# Changing a nanobody against a clostridial pyruvate kinase

The target is pyruvate kinase from Clostridia, possibly a single domain of it: MYAVVDRFEDKYAVLETDDGQMLNIKRQLLPEDTKEGDVVNLDDMTVDKNETEIRKNVIRKLADELFEDEI

The starting nanobody, numbered sequentially rather than by an antibody scheme, is: QVQLQESGGGLVQAGGSLRLSCAASGSRFGFPYMGWYRQAPGKEREFVAAILVTGSTDYADSVKGRFTISRDNAKNTVYLQMNSLKPEDTAVYYCAVESIDNPDYLYWGQGTQVTVSS

This is the structural model for those sequences.
């Protein structure tokens, strides 16, 4: 199951699941280089680089389509 | 609701081995912390071993080298392999877990008796 890093607050990373639930996850469970926008696999607390890149590309494609439709 | 089902306790002679299991269910997002505690009659409950979802482990000094903790993340099950058992290991052993959606709260099993006879 995936969640996206929303922000960091003190000892916690705040993550959001795809259905909008906010989770407070102790920073020590995450890789040290975890950053905002990273997609975390909650089954093993790893950053899924592939899923992170996929979701970034979806956002870029939507922005490009909106820009093209403004004619 | 979080539920814990412990198994594997019993009576064993000193020098013997037992393997404890604890299956956890009822968390939508899993259990980042799983561990074992024990309580002998008339004594306080004490830490035995813990394992994180990352694979990182911790052990009480009194069990290092004799006990091994492991987990199966797909089954949400934690195991305690207890080797070279001593009469002083006699206790009720409790599984303890922390769920992702309720951090800093430990859920406790009912306990399983381990008795080591000399």
């Amino acid at each position: 199951m995936y969640a996206v890093v929303d922000r960091f607050e003190d000892k916690y990373a705040v993550l959001e699941t795809d259905d909008g639930q906010m989770l407070n996850i102790k920073r020590q469970l995450l890789p040290e280089d975890t950053k905002e926008g990273d997609v975390v696999n909650l089954d093993d607390m790893t950053v899924d680089k592939n899923e992170t890149e996929i979701r970034k590309n979806v956002i870029r494609k939507l922005a490009d389509e909106l820009f093209e439709d403004e004619i | 609701q979080v539920q814990l089902q412990e198994s594997g306790g019993g009576l064993v002679q000193a020098g013997g081995s037992l393997r404890l299991s604890c299956a956890a269910s009822g968390s939508r997002f899993g259990f980042p912390y799983m561990g074992w505690y024990r309580q002998a009659p008339g004594k306080e409950r004490e830490f035995v071993a813990a394992i994180l979802v990352t694979g990182s482990t911790d052990y009480a000094d009194s069990v290092k080298g004799r006990f091994t903790i492991s987990r199966d993340n797909a089954k949400n099950t934690v195991y305690l392999q207890m080797n070279s058992l001593k009469p002083e290991d006699t206790a009720v052993y409790y599984c303890a877990v922390e769920s992702i959606d309720n951090p800093d709260y430990l859920y406790w099993g009912q306990g399983t008796q381990v008795t080591v006879s000399s």

All structures and binding effects here are computed estimates that experiments would have to confirm.

Round 1. Adding F29W+D104Y to the binder should make binding weaker. In the starting design, binder Phe29 in CDR1 nestles among target Met1, Thr17, Gln21, Leu23 and Leu42. Binder Asp104 in CDR3 hydrogen-bonds to target Tyr12 and forms a salt bridge with Lys26. The variant cannot be placed reliably, so tryptophan's bulk and the lost negative charge are both only suspects.

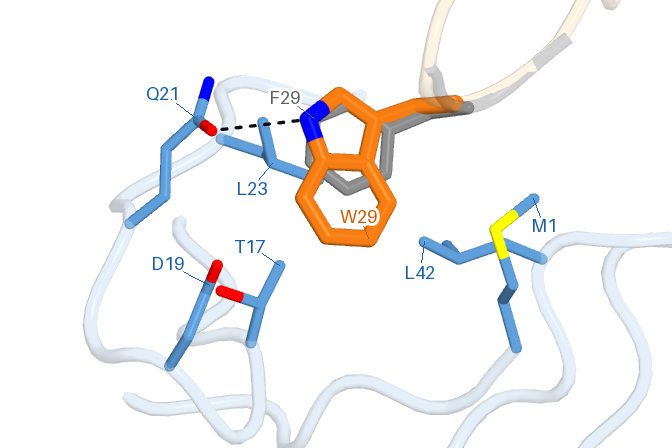
F29W near target Met1, Thr17, Gln21, Leu23 and Leu42, with the old side chain gray, the new one orange and target residues blue. Here and below, any dashes link polar atoms that lie close in one sampled model; the discussion ignores those that don't recur across predictions.

Round 2. P32F+I100Y is expected to weaken the complex with the target. Binder Pro32 in CDR1 rests on target Leu29, in a helix, while binder Ile100 in CDR3 lies against target Leu23, Ile25 and Met45. No dependable binding geometry emerges with the two aromatic rings, perhaps because these hydrophobic spots have little spare room.

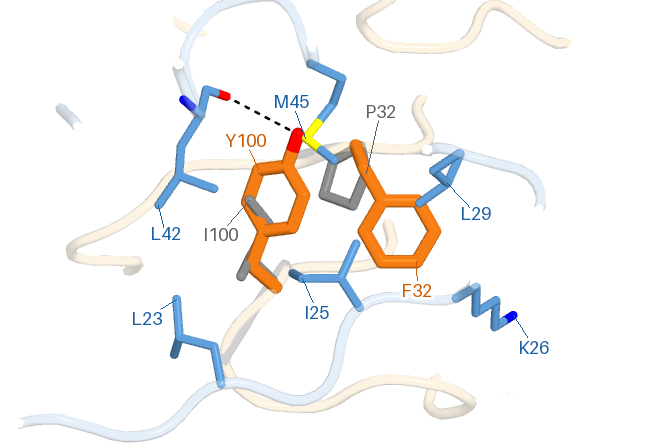
P32F+I100Y with target Leu23, Ile25, Leu29 and Met45.

Round 3. The binder bearing R28N+D104M is predicted to underperform the running best, still the starting design. Binder Arg28 in CDR1 pairs with target Asp19 and hydrogen-bonds to Gln21, and binder Asp104 pairs with target Lys26. Neutral replacements can form neither salt bridge, a plausible cost, though the variant's position is too uncertain to check.

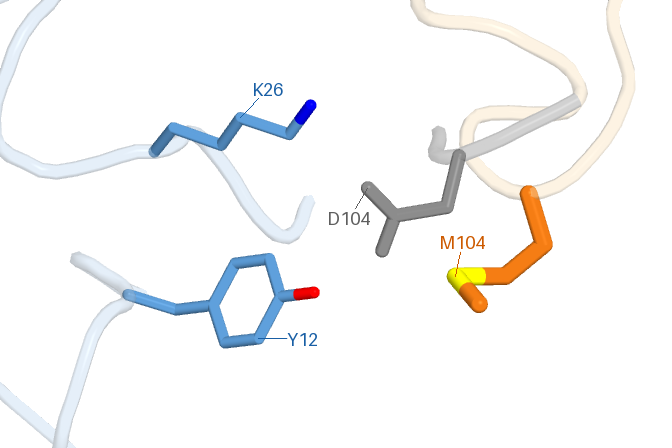
D104M, overlaid on the earlier design's pose, with target Tyr12 and Lys26.

Round 4. If Y33R+I100L were made, predicted binding would improve. Binder position 33 has no lasting target contact as either tyrosine or arginine. Binder Leu100 keeps target Ile25 and Met45 and trades Leu23 for Leu42. Leucine is as hydrophobic as isoleucine but branches farther from the backbone, which may fit better, although an indirect effect of Arg33 is possible. Both changes are carried forward.

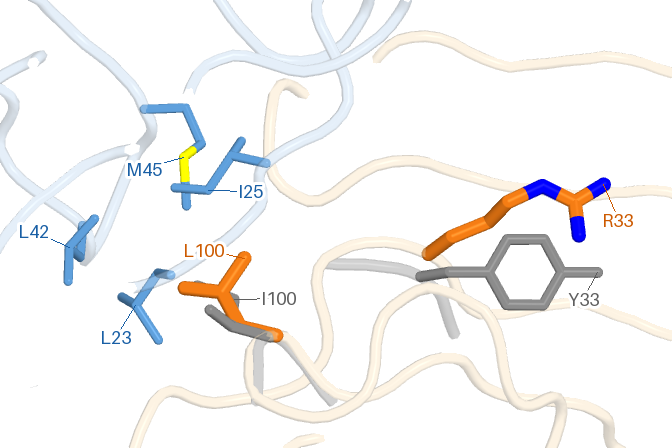
Y33R+I100L with target Leu23, Ile25, Leu42 and Met45.

Round 5. Were the binder to take on F29Y, the expected result would be an improvement in binding. Binder Tyr29 keeps all of phenylalanine's neighbors and also reaches target Asp19, with which it forms a hydrogen bond. That gain apparently outweighs two losses: binder Arg28's bond to target Gln21 and binder Leu100's contact with target Leu42. A single added hydroxyl seems to suit this partly polar site, and the change is kept.

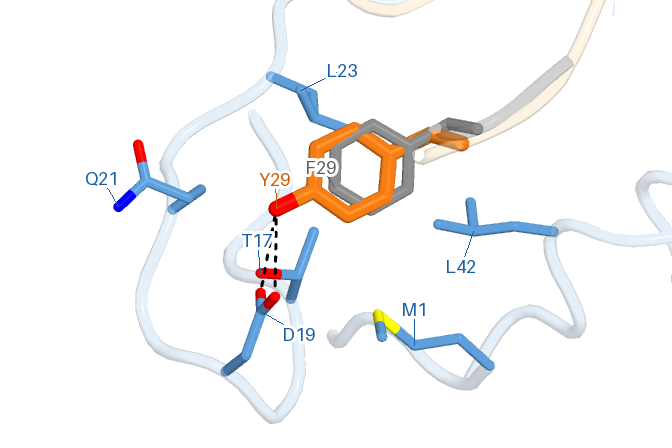
F29Y with target Met1, Thr17, Asp19, Gln21, Leu23 and Leu42.

Round 6. Adding P32A+N102W should make binding tighter. Binder Ala32 only grazes target Leu29, where proline sat firmly, and CDR3 position 102 has no persistent contact before or after. The gains lie elsewhere: binder Thr54 in CDR2 meets target Leu29, and binder Pro103 meets target Tyr12. The loops may have resettled, but neither change can be credited alone. Both join the running best.

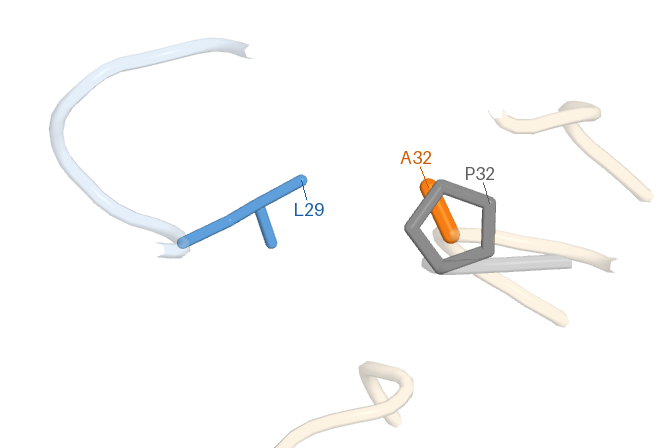
P32A beside target Leu29.

Round 7. T54D+L100K is expected to weaken the complex greatly. Binder Thr54 touches target Leu29 and Met45, and binder Leu100 touches target Ile25 and Met45. The variant finds no trustworthy placement. Both changes bring a charge to a nonpolar surface, where shedding water would probably cost more than any contact repays.

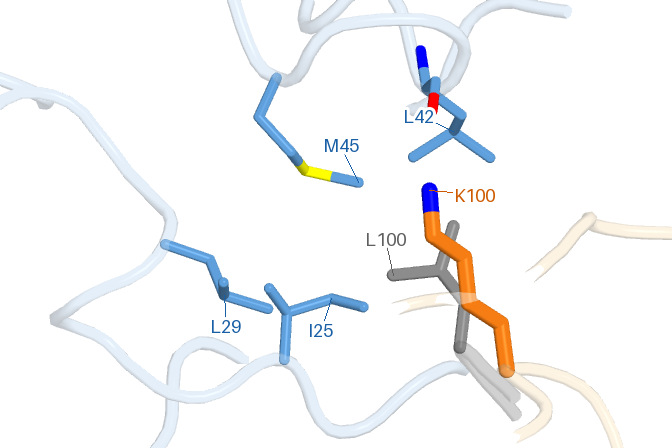
L100K, overlaid on the earlier design's pose, with target Ile25, Leu42 and Met45.

Round 8. The binder bearing R28K+L100Y is predicted to fall far short of the running best. Binder Lys28 preserves the salt bridge to target Asp19. Binder Tyr100 still lies against target Ile25 and Met45, and even adds a hydrogen bond to the backbone of Leu42. These contacts do not explain the drop, though Tyr100 also features in the setback of round 2.

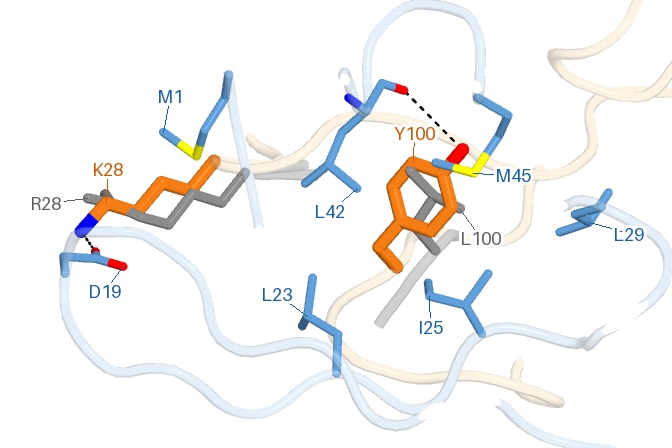
R28K+L100Y with target Asp19, Ile25, Leu42 and Met45.

Round 9. If V53I+D101Q were made, modelled binding would be compromised. In CDR2, binder Ile53 adds target Asp43 to valine's contact with Met45. In CDR3, binder Gln101 settles onto target Leu23, which aspartate only brushed, and Trp102 gains target Lys26 and a backbone bond with Asn24. However, binder Thr54 leaves target Met45, and binder Pro103 and Asp104 lose their holds on target Tyr12. Those losses may outweigh the gains.

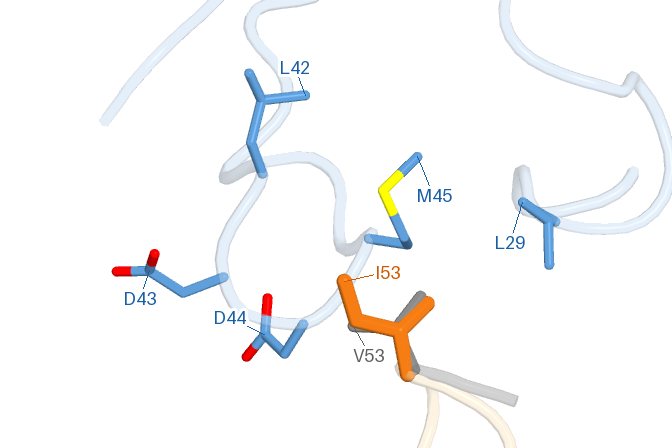
V53I with target Leu42, Asp43, Asp44 and Met45.

Round 10. Were the binder to take on Y29W+D101R+P103F, the predicted result would be a large loss of binding. Binder Tyr29 is bonded to target Asp19, binder Asp101 skims target Leu23, and binder Pro103 leans on target Tyr12. With all three enlarged, no credible complex emerges. Crowding is plausible, and Trp29 recalls round 1, but neither round tests it alone.

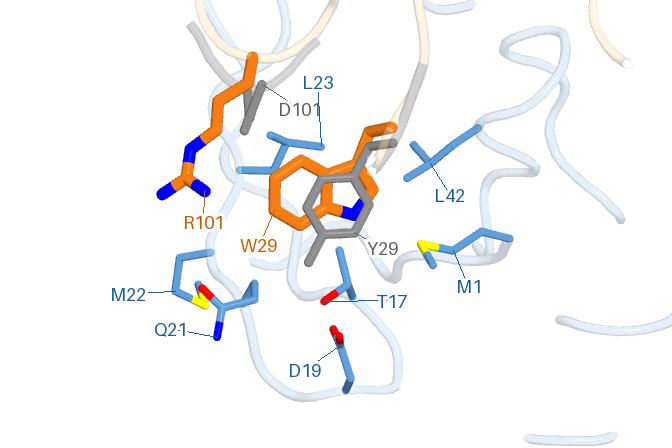
Y29W+D101R with target Thr17, Asp19, Gln21 and Leu23.

Round 11. Adding D104N should make binding weaker. This swap keeps the shape and removes the charge. Binder Asn104 gives up aspartate's bonds to target Tyr12 and Lys26 and only just reaches Asn24. Binder Thr54, Leu100 and Pro103 also lose contacts, while Tyr29 gains a bond to target Thr17 and Trp102 meets target Asn24. The charge probably helps hold CDR3 in place in this design.

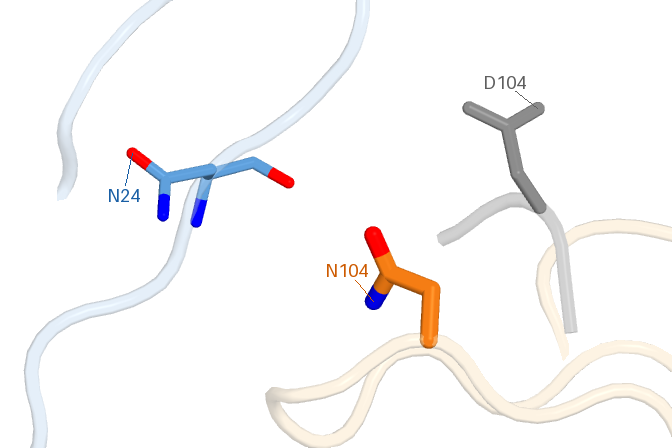
D104N beside target Asn24, with the old binder overlaid on the new pose.

Round 12. V53I+D101Q+P103S is expected to weaken the complex. Binder Ile53 stays on target Met45, and binder Gln101 again contacts target Leu23. Binder Ser103 makes only glancing contact with target Tyr12 and Lys26, whereas proline rested against Tyr12. Binder Thr54 loses target Met45, and binder Asp104 loses its salt bridge. Serine does not rescue the round 9 pair, perhaps because it supplies less packing and rigidity than proline.

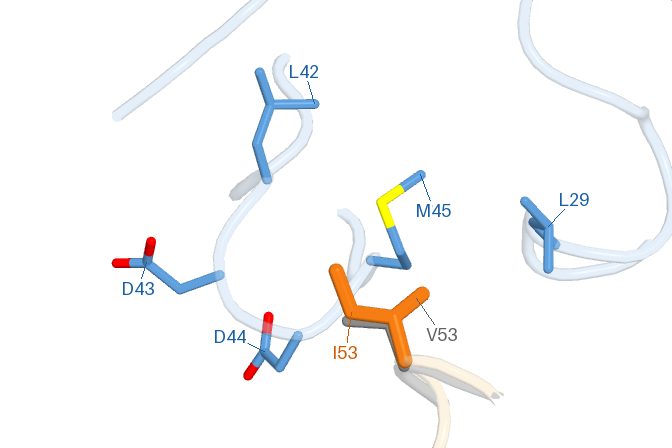
V53I near target Leu29, Asp43 and Met45.

Round 13. The binder bearing V53I+S99R is predicted to perform much like the running best, and is not adopted. Binder Ile53 touches target Asp43 as well as Met45, while CDR3 position 99 stays clear of the target with either residue. Binder Leu100 regains target Leu42, but Tyr29 packs less against target Asp19 and Thr54 again loses target Met45. The gains and losses appear to cancel.

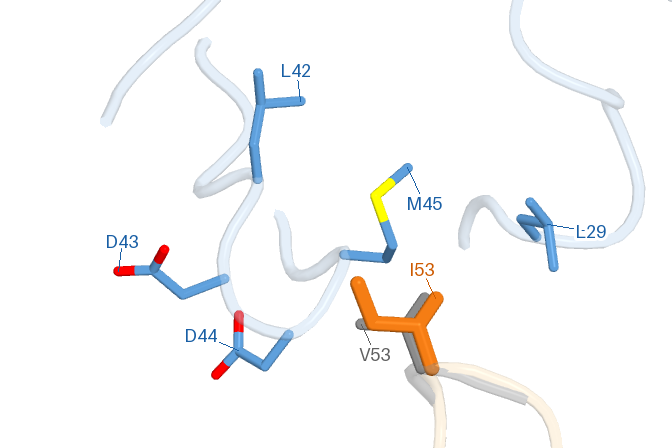
V53I alongside target Leu42, Asp43 and Met45.

Round 14. If R28N+Y29L+L100S were made, predicted binding would be severely compromised. These changes remove the binder's charge facing target Asp19, its ring beside target Leu23, and its hydrophobic side chain on target Ile25 and Met45. The variant has no convincing position on the target, and the blame cannot be divided.

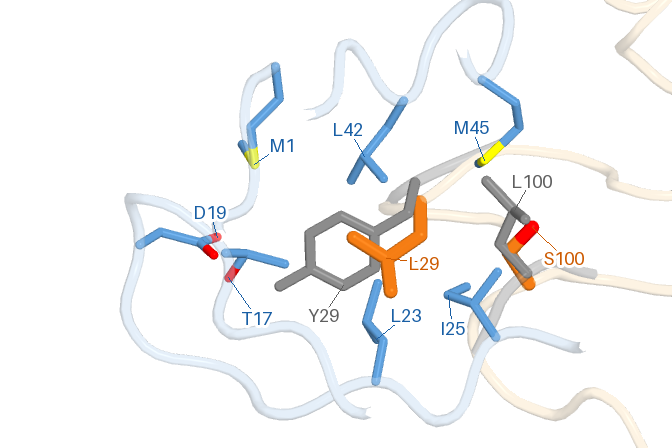
Y29L+L100S, overlaid on the earlier design's pose, with target Asp19, Leu23, Ile25 and Met45.

Round 15. Were the binder to take on S99R+D101Q+Y105N, the expected result would be better binding. Binder positions 99 and 105 make no steady contact before or after. Binder Gln101, longer than aspartate and uncharged, lies along target Leu23 and Asn24 and hydrogen-bonds to the Asn24 backbone. Binder Tyr29 gains a bond to target Thr17, Leu100 reaches target Leu42, and Trp102 meets target Tyr12. In exchange, binder Glu98 loses its salt bridge to target Lys26, and Pro103 and Asp104 let go of target Tyr12. Since Gln101 also appears in rounds 9 and 12, any benefit from it seems to depend on its companions. All three changes are kept.

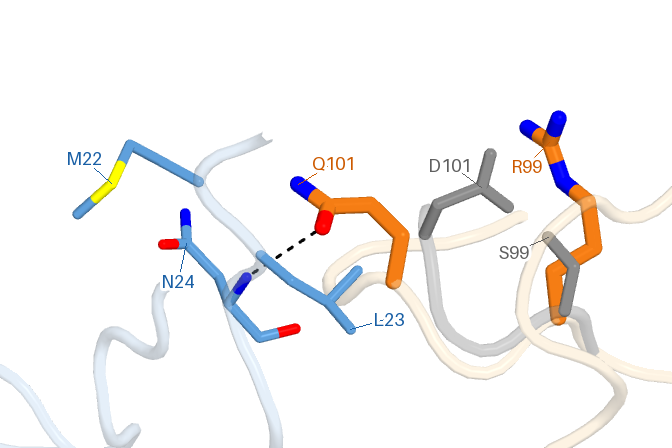
S99R+D101Q with target Met22, Leu23 and Asn24.

Round 16. Adding Y29L should make binding much weaker. Binder Tyr29 spans target Met1, Thr17, Asp19, Gln21, Leu23 and Leu42, hydrogen-bonding to Thr17 and Asp19. Leucine offers neither a flat ring nor a hydroxyl, and the complex can no longer be modelled with confidence. As the only change, it suggests that hydrophobicity alone is not enough here.

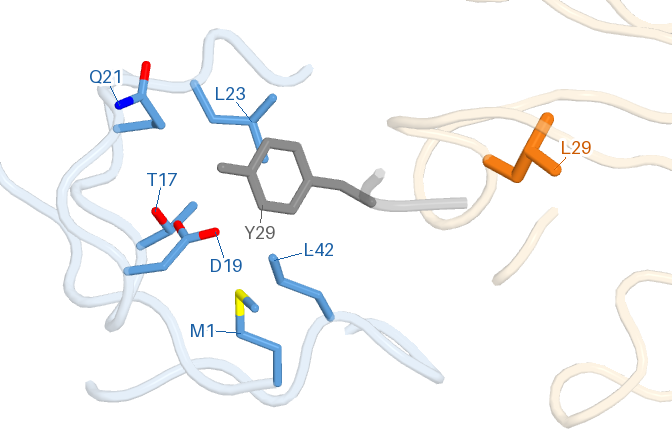
Y29L, overlaid on the earlier design's pose, with target Thr17, Asp19, Leu23 and Leu42.

The best design overall comes from round 15 and carries F29Y+P32A+Y33R+S99R+I100L+D101Q+N102W+Y105N. It is predicted to bind far better than the start, with moderate confidence in its interface.

Its sequence is: QVQLQESGGGLVQAGGSLRLSCAASGSRYGFARMGWYRQAPGKEREFVAAILVTGSTDYADSVKGRFTISRDNAKNTVYLQMNSLKPEDTAVYYCAVERLQWPDNLYWGQGTQVTVSS

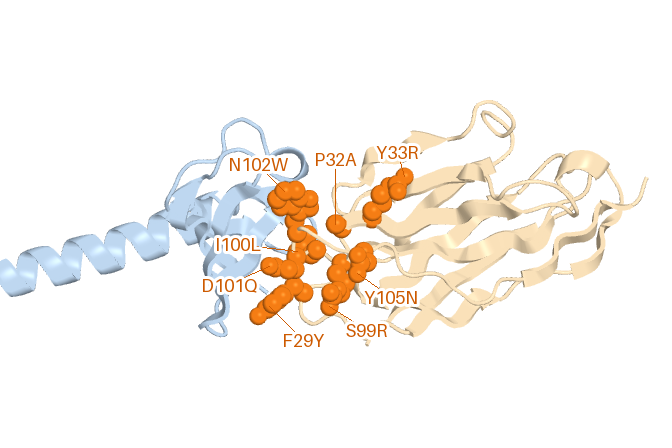
The whole final complex, with the target pale blue, the binder pale orange and side chains that differ from the start shown as orange spheres.

Against this target, the predictions favor tyrosine at binder position 29, with a ring for packing and a hydroxyl for target Thr17 and Asp19. They favor leucine at binder position 100, on target Ile25, Leu42 and Met45. Binder Leu52, Val53 and Thr54 cover target Leu29 and Met45 with uncharged side chains, and framework Asn73 bonds to the backbone of target Asp43. In the final CDR3, Gln101 and Trp102 both hydrogen-bond to the backbone of target Asn24, with glutamine's side chain against target Leu23 and tryptophan's against Tyr12 and Lys26.

The predictions argue against leucine at binder position 29 and against neutralizing binder Asp104, although the latter is tested only before round 15. On evidence from combined changes alone, they also disfavor tryptophan at 29, tyrosine or serine at 100, asparagine at 28, and charges at 54 or 100 facing the target's hydrophobic patch.